Minibinder design against a Bacilli isochorismatase-like protein

The target is an isochorismatase-like domain-containing protein from Bacilli, and the sequence used may be a single domain of it. The site is a β-strand with neighbouring helices and loops. All structures and binding effects here are computed estimates, and none has been measured.

Target sequence: MKALIVIDYTFDFVEGRLPCGQPAIDIEGRISELTEQFVQAGDDVVMAVDLHDDEDAYHPEHRLFPPHNIRGTAGRQLYGKLDEVYQANRDSIYWMDKTRYSAFCGTDLELRLRARGIQELHLVGVCTLSLWKCA

Starting binder, 65 residues: DPLRIVALLPDGAELTVYNDENGRLRARRSDEDDELDATLSPDGTRVTVRDKDGNVHIFRWPPRQ

Predicted structure:
Amino acid sequence: MKALIVIDYTFDFVEGRLPCGQPAIDIEGRISELTEQFVQAGDDVVMAVDLHDDEDAYHPEHRLFPPHNIRGTAGRQLYGKLDEVYQANRDSIYWMDKTRYSAFCGTDLELRLRARGIQELHLVGVCTLSLWKCA
Amino acid sequence: DPLRIVALLPDGAELTVYNDENGRLRARRSDEDDELDATLSPDGTRVTVRDKDGNVHIFRWPPRQ
């Protein structure tokens, strides 16, 4: 069994409050296709999605970036075609909120991967500097 | 127990991080033949890959349990 981790591919990171630029727009089709392929193969699929609460002064990013991916806002929606694939396959896709750069920080991701015996991990998503590379 | 990480890069290439048959950490882009420098952090939790253009990719490497 393989796992696909889709990192932070939200409206806010593609076109919204903290956009990652043209590369993020360009991968929409590829991310959506990979997500569907992993679901159809019975492989594990995780949506690792950045989550902030409004006015959280204790978040490390509070003073570094504008508000983005705020709980309950449209900015947290998956971008474009990926949202359609997710909605069609909700029973097969694990939605995992994350509050730090690393998807492993404060989440059950490591336990999930180990419990499933994952030996091949695929990473896709928003790619700016090092934001999503620490999955 | 080999672990393999495949990351889709912004330019469309795939970066693969893996242990070779001797247990040494290696990395390679899908569009290049040459292996890249890959190093494990002192605490064993992170892998750093430096490509030929100087870009740095950092991945969490789950410890074997």
């Amino acid at each position: 069994m393989k796992a696909l981790i889709v990192i932070d591919y939200t409206f806010d990171f593609v076109e919204g409050r903290l956009p990652c630029g043209q590369p993020a727009i360009d991968i929409e089709g590829r991310i959506s296709e990979l997500t569907e392929q992993f679901v159809q193969a019975g492989d594990d699929v995780v949506m690792a999605v950045d989550l902030h609460d409004d006015e959280d002064a204790y978040h490390p990013e509070h003073r570094l970036f504008p508000p983005h991916n705020i709980r309950g806002t449209a900015g947290r929606q998956l971008y474009g075609k990926l949202d359609e694939v997710y909605q069609a396959n909700r029973d097969s896709i694990y939605w995992m909120d994350k509050t730090r750069y690393s998807a492993f920080c404060g989440t059950d991701l490591e336990l999930r991967l180990r419990a499933r015996g994952i030996q091949e991990l695929h990473l896709v998503g928003v790619c700016t500097l090092s934001l999503w590379k620490c999955a | 127990d080999p672990l393999r990480i495949v990351a889709l890069l912004p330019d469309g290439a795939e970066l693969t991080v893996y242990n070779d048959e001797n247990g040494r950490l290696r990395a390679r882009r899908s569009d290049e033949d040459d292996e890249l420098d890959a190093t494990l952090s002192p605490d064993g939790t992170r892998v750093t890959v430096r490509d030929k253009d100087g870009n740095v990719h950092i991945f969490r490497w789950p410890p074997r349990q």

At the start, binder R4 and V6 on strand 1 and nearby L8 form backbone hydrogen bonds along target Q119 to L123. Binder E14 makes a salt bridge with target R30, while binder R60 and P62 lie against target F104. Substitutions always refer to the binder, and each variant is built on and compared with the template, the best design so far.

The first variant combines P2I, L3N and P62L, all in the terminal loops. Predicted affinity improves. I2 packs against target L121, where proline only grazed Q119, and N3 trades packing on Q119 for a backbone hydrogen bond to it. L62 keeps target F104 and E110 and also reaches L113. Binder A7 gains target L123, and binder R60 forms a salt bridge with target E110. Greater hydrophobic burial plausibly helps, though no substitution is isolated. This becomes the template.

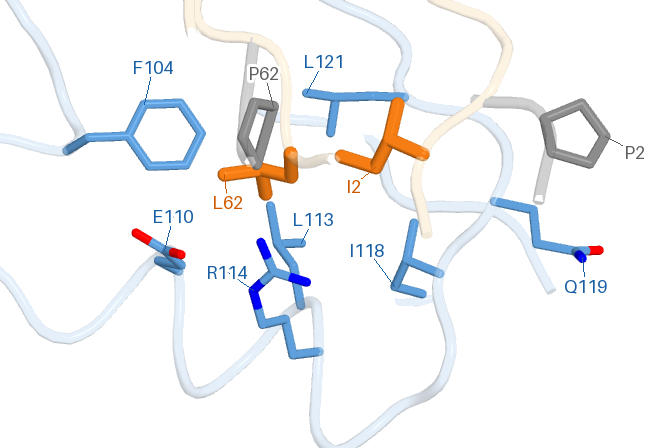
P62L and P2I with target F104, E110, L113 and L121, with old side chains in gray, new ones in orange and target residues in blue. Dashes in these pictures mark polar contacts in a single prediction; some don't hold up in repeat predictions, and the text doesn't count them.

The E14R, R60K, L62Y variant is predicted to bind worse. On strand 2, R14 loses the salt bridge to target R30, as expected when an acid becomes a base. K60 on strand 6 preserves the arginine's contacts, and Y62 adds target R114 to those of leucine. The lost charge pair is the likeliest cost, and the template stays.

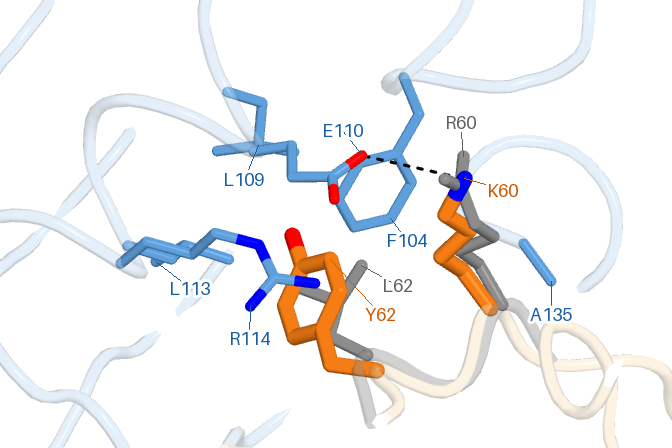
L62Y and R60K beside target F104, E110, L113 and R114.

With I2Y, H57L, I58W and P63E, the modelled binder holds the target less firmly. Y2 spreads over target F104, L113, Q119 and L121. On strand 6, W58 packs against target W132 and position 57 remains out of contact. E63 loses the proline's backbone hydrogen bond to target R114. The pose shifts, pulling binder A7 and F59 off target L123 and binder R60 off F104, so the larger rings may gain contacts at the expense of the existing fit. None is kept.

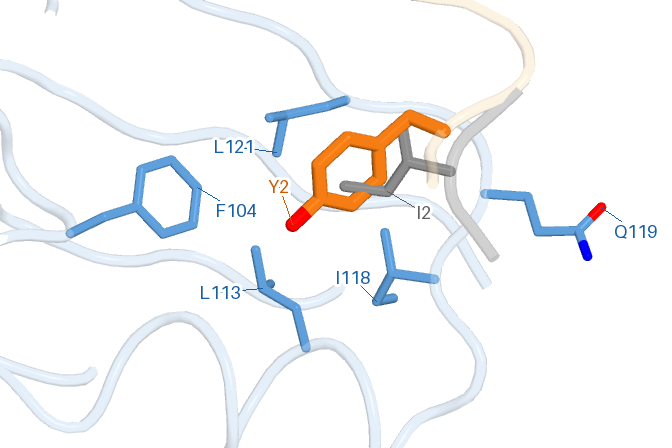
I2Y among target F104, L113, Q119 and L121.

F59V alone gives a weaker predicted binder than the template. On strand 6, phenylalanine covers target L123 and A135, whereas the shorter valine reaches only A135. That hydrophobic cover seems useful in this template, which keeps F59.

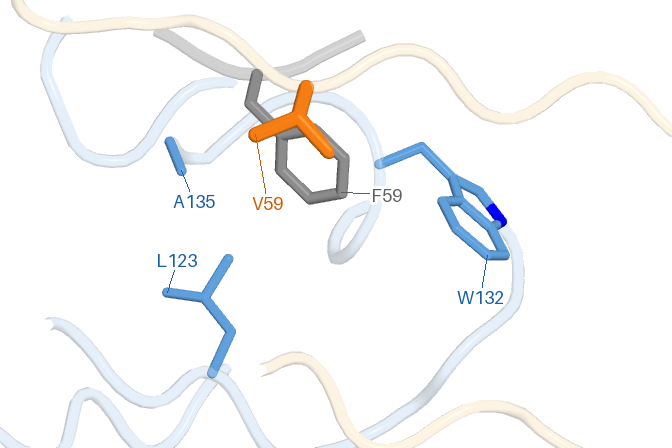
F59V near target L123, W132 and A135.

For T45R with R60P, computed affinity rises. The loop threonine had no stable contact, but R45 forms a salt bridge with target E110, despite sitting near the like charge of R114. P60 gives up its own position's bridge to E110 while staying on F104, and binder A7 slips off L123. The charge pair in effect moves to another part of the binder, perhaps with better geometry. Both substitutions are carried forward.

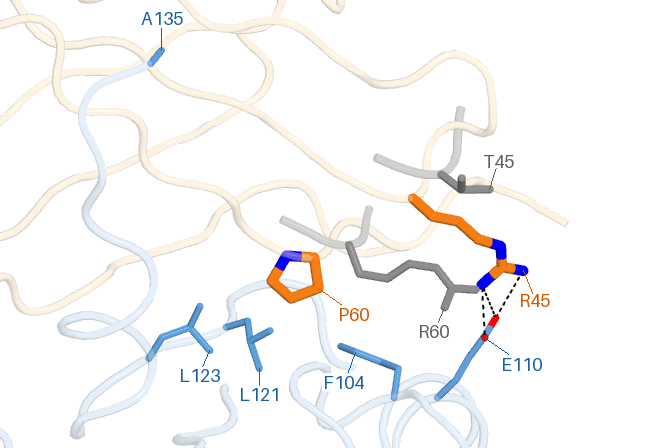
R60P and T45R with target F104, E110 and L123.

The D1S variant is also expected to bind better. Serine and aspartate at the N-terminus both merely brush target R114, I118 and Q119. The substitution removes a negative charge, but the contacts do not explain the gain. S1 joins the template.

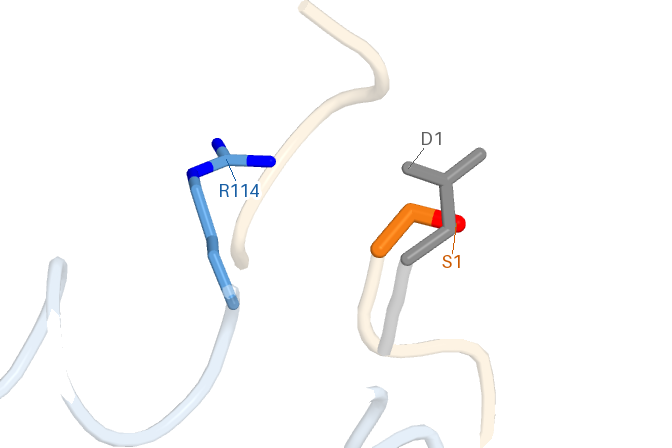
D1S near target R114.

With I2L, N22R, F59V and L62P, the predicted hold is far weaker. L2 adds a backbone hydrogen bond to target I118 and packs along Q119 to L121, while loop position 22 stays out of contact. V59 only skims target L123 and L131. P62 keeps F104 but loses E110 and L113, and although binder P63 picks up E110, the R45 salt bridge disappears. Reduced packing and the lost bridge may add up. The template is unchanged.

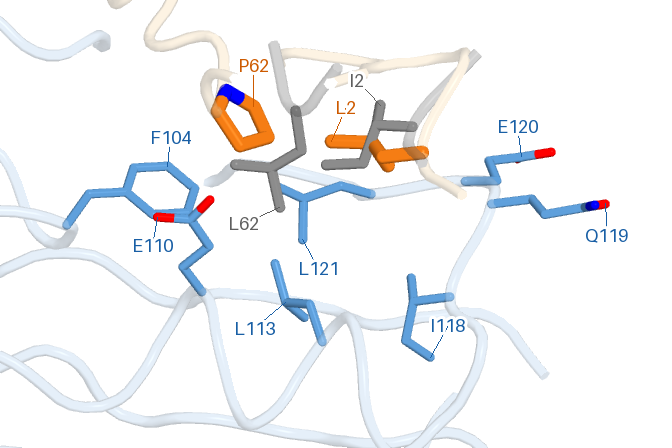
I2L and L62P with target F104, E110, L113, I118 and L121.

The binder with S1Q, V6L, F59I and P60I is a far weaker candidate than the template in the prediction. Q1 remains peripheral, and L6 keeps the strand hydrogen bonds while adding target E120. However, I59 no longer packs on target L123, and I60 leaves F104 and W132. The pose shifts, and both the E14 and R45 salt bridges break. The loss of these anchors fits the drop, but cannot be traced to one substitution. All are discarded.

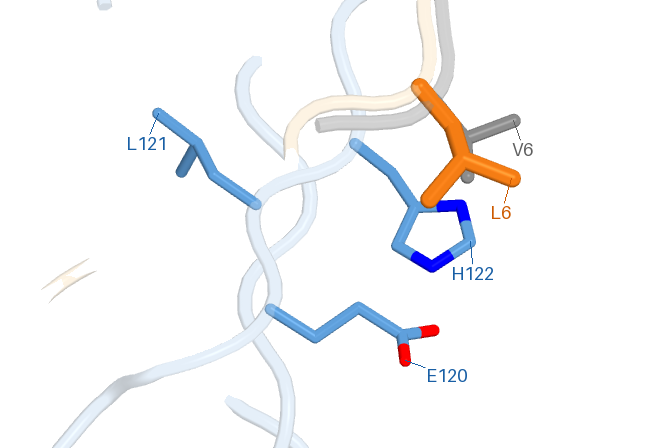
V6L beside target E120, L121 and H122.

For N3F with R64I, in the terminal loops, predicted affinity falls. F3 keeps the backbone hydrogen bond to target Q119 and adds packing there, while I64 loses a glancing contact with R114. The contacts offer little explanation, although exposed hydrophobic side chains may be a cost. Neither is adopted.

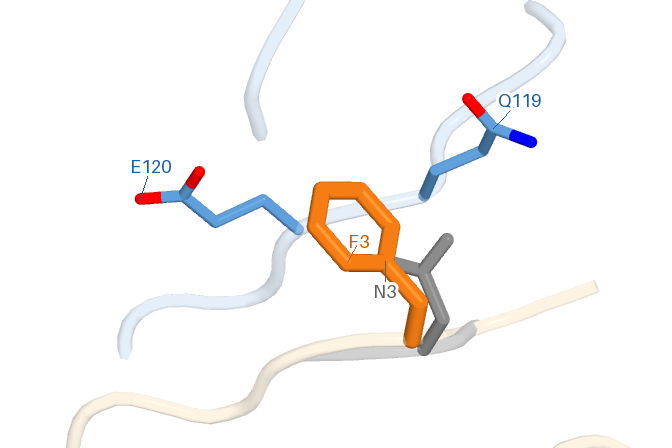
N3F beside target Q119 and E120.

The F59V, P63G variant is predicted to bind about as well as the template. V59 loses target L123, but binder A7 regains it, and binder P60 picks up target C134. G63 retains the hydrogen bond to target R114, which uses only backbone atoms, and binder R45 is no longer close to R114. These adjustments may offset the missing ring. The template stays.

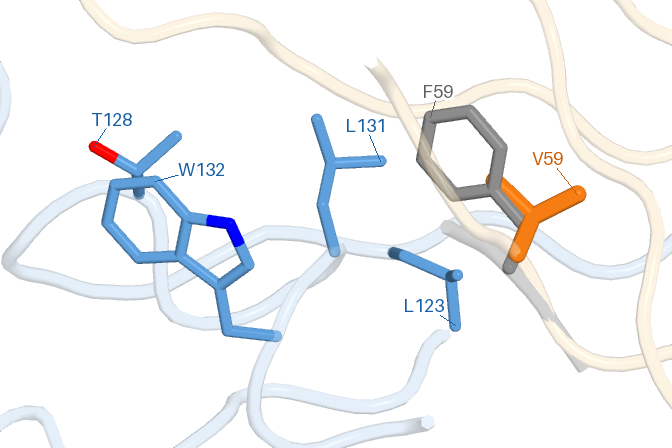
F59V with target L123, L131 and W132.

With D33P, the modelled binder holds the target about as firmly as before. Neither residue at this loop position makes a lasting target contact, which is consistent with the neutral result. D33 is retained.

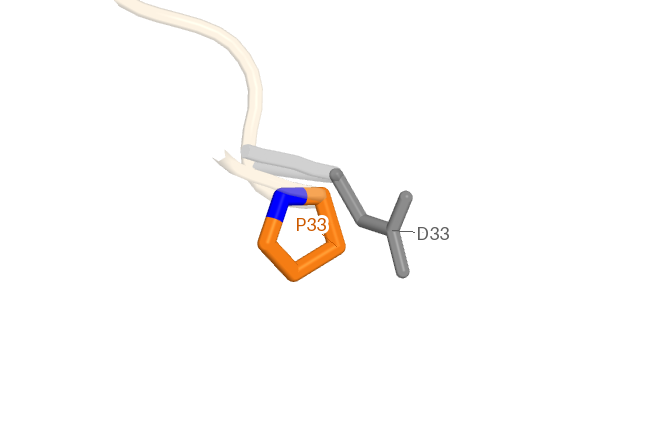
D33P, with no target residue close enough to be drawn.

F59L, L62F and P63A together make a weaker predicted binder. L59 only grazes target L123. F62 keeps target F104 and E110 but exchanges L113 for R114, and A63 loses the backbone hydrogen bond to R114. The flat ring may suit this patch less well than branched leucine, though the other losses could matter as much. The variant is set aside.

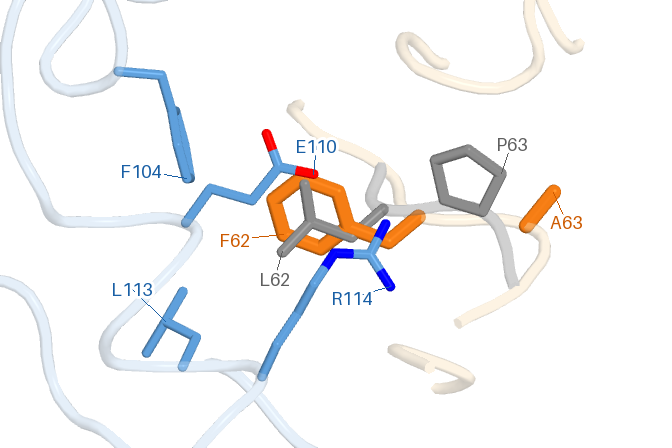
L62F and P63A with target F104, E110, L113 and R114.

For I5V, A13S, I58T and F59V, computed affinity improves. V5 on strand 1 still packs against target L123, and S13 on strand 2 remains out of contact. T58, like isoleucine, only brushes target L131 and W132. V59 leaves L123, while binder A7 gains it. Smaller side chains may let strand 1 settle against the target, so the effect of F59V, unfavorable alone in an earlier template, appears to depend on its surroundings. All four enter the template.

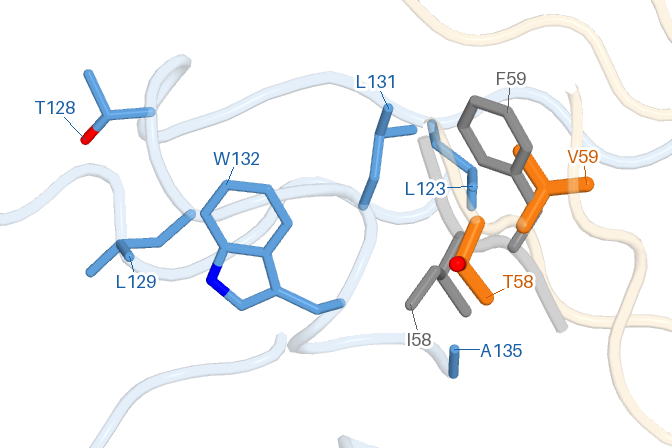
I58T and F59V near target L123, L131, W132 and A135.

The S1T, V5F, A7L, G12N variant is predicted to bind far worse. T1 stays peripheral. F5 adds target L121 to L123, and L7 still packs on L123. N12 on strand 2 loses the glycine's backbone hydrogen bond to target R30. Bulk at 5 and 7 may crowd the paired strands, and the turn around 12 may need glycine's flexibility. The template stands.

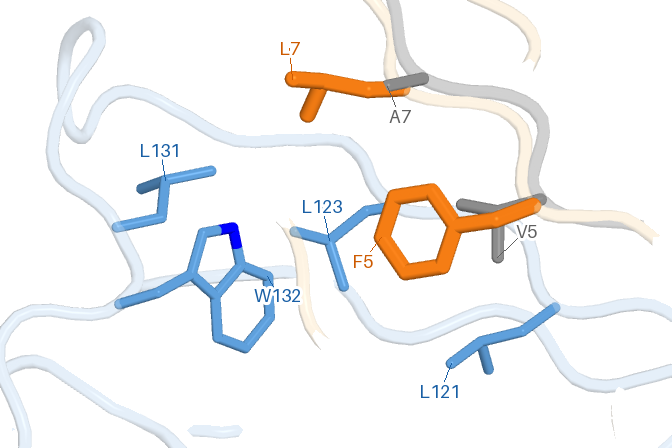
V5F and A7L with target L121, L123, L131 and W132.

With I2A alone, the binder is expected to hold the target less firmly. Isoleucine packs against target Q119 and L121, whereas alanine only grazes Q119, and binder N3 loses its backbone hydrogen bond to Q119. This suggests that the isoleucine side chain secures the start of the strand pairing. I2 is kept.

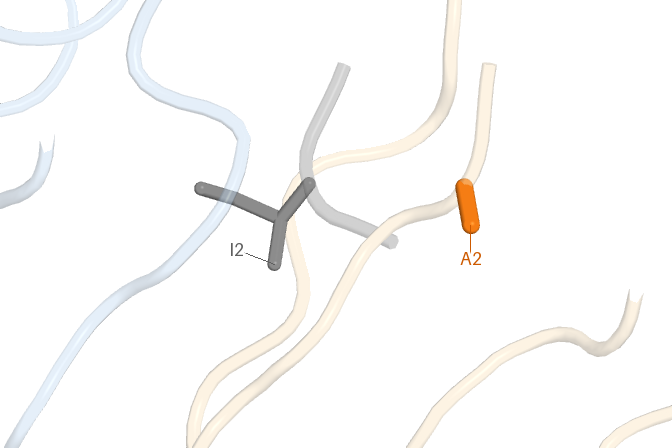
I2A, with the old binder laid onto the new pose and no target residue close enough to be drawn.

The binder with V6M, A7D and P63V is weaker than the template in the prediction. M6 preserves the strand hydrogen bonds and packing on target H122, and V63 keeps the backbone bond to R114. D7 places a carboxylate against hydrophobic target L123, which probably carries a desolvation cost, and binder L62 loses target F104. None is carried forward.

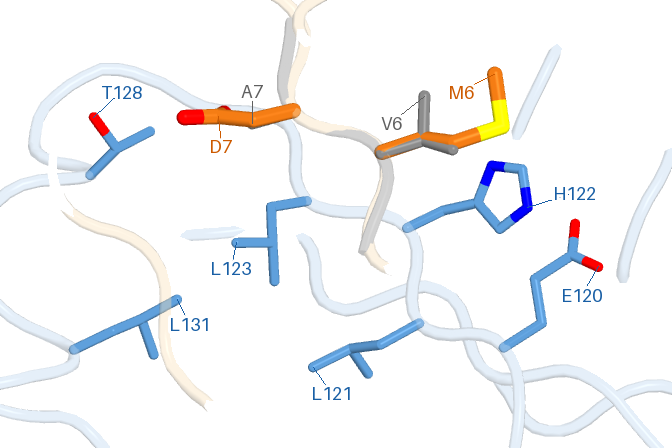
V6M and A7D with target L121, H122 and L123.

The best design overall is the template reached with I5V, A13S, I58T and F59V, which also carries D1S, P2I, L3N, T45R, R60P and P62L. It is predicted to bind far better than the starting binder, with a confidently modelled interface.

Final sequence: SINRVVALLPDGSELTVYNDENGRLRARRSDEDDELDATLSPDGRRVTVRDKDGNVHTVPWLPRQ

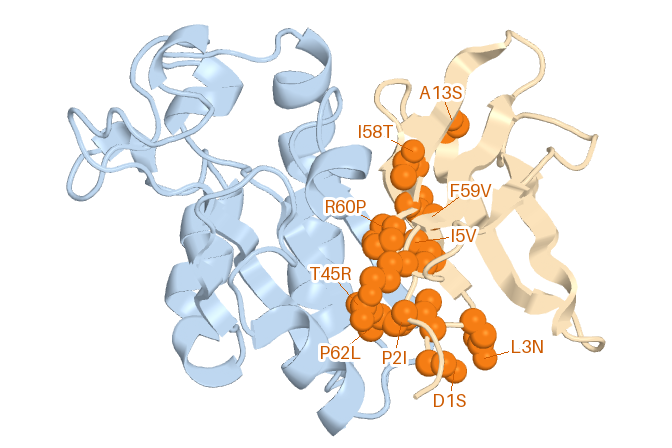
The final complex, with the target in pale blue, the binder in pale orange and side chains that differ from the start as orange spheres.

The predictions favor a binder that pairs its backbone with target Q119, L121 and L123 through positions 3, 4, 6 and 8. Isoleucine at 2 covers target L121, small nonpolar residues at 5 and 7 meet L123, and L8 packs against target I27, R30 and V124. At the other end of the binder, P60 lies on target F104 and L123, leucine at 62 spans F104, E110 and L113, and the backbone at 63 bonds to R114. The favored polar contacts are an acid at 14 and the backbone of G12 for target R30, and arginine at 45 for target E110.

The predictions argue against trimming position 2 to alanine, and prefer serine to aspartate at 1. With less certainty, since these substitutions come in groups, they disfavor aromatic rings at 2 and 62, bulk at 5 and 7, and charge at 7 or a base at 14. Position 59 can be valine in some settings, seemingly when A7 covers target L123 instead. Extra contacts alone do not ensure a better prediction, especially when the pose moves away from existing anchors.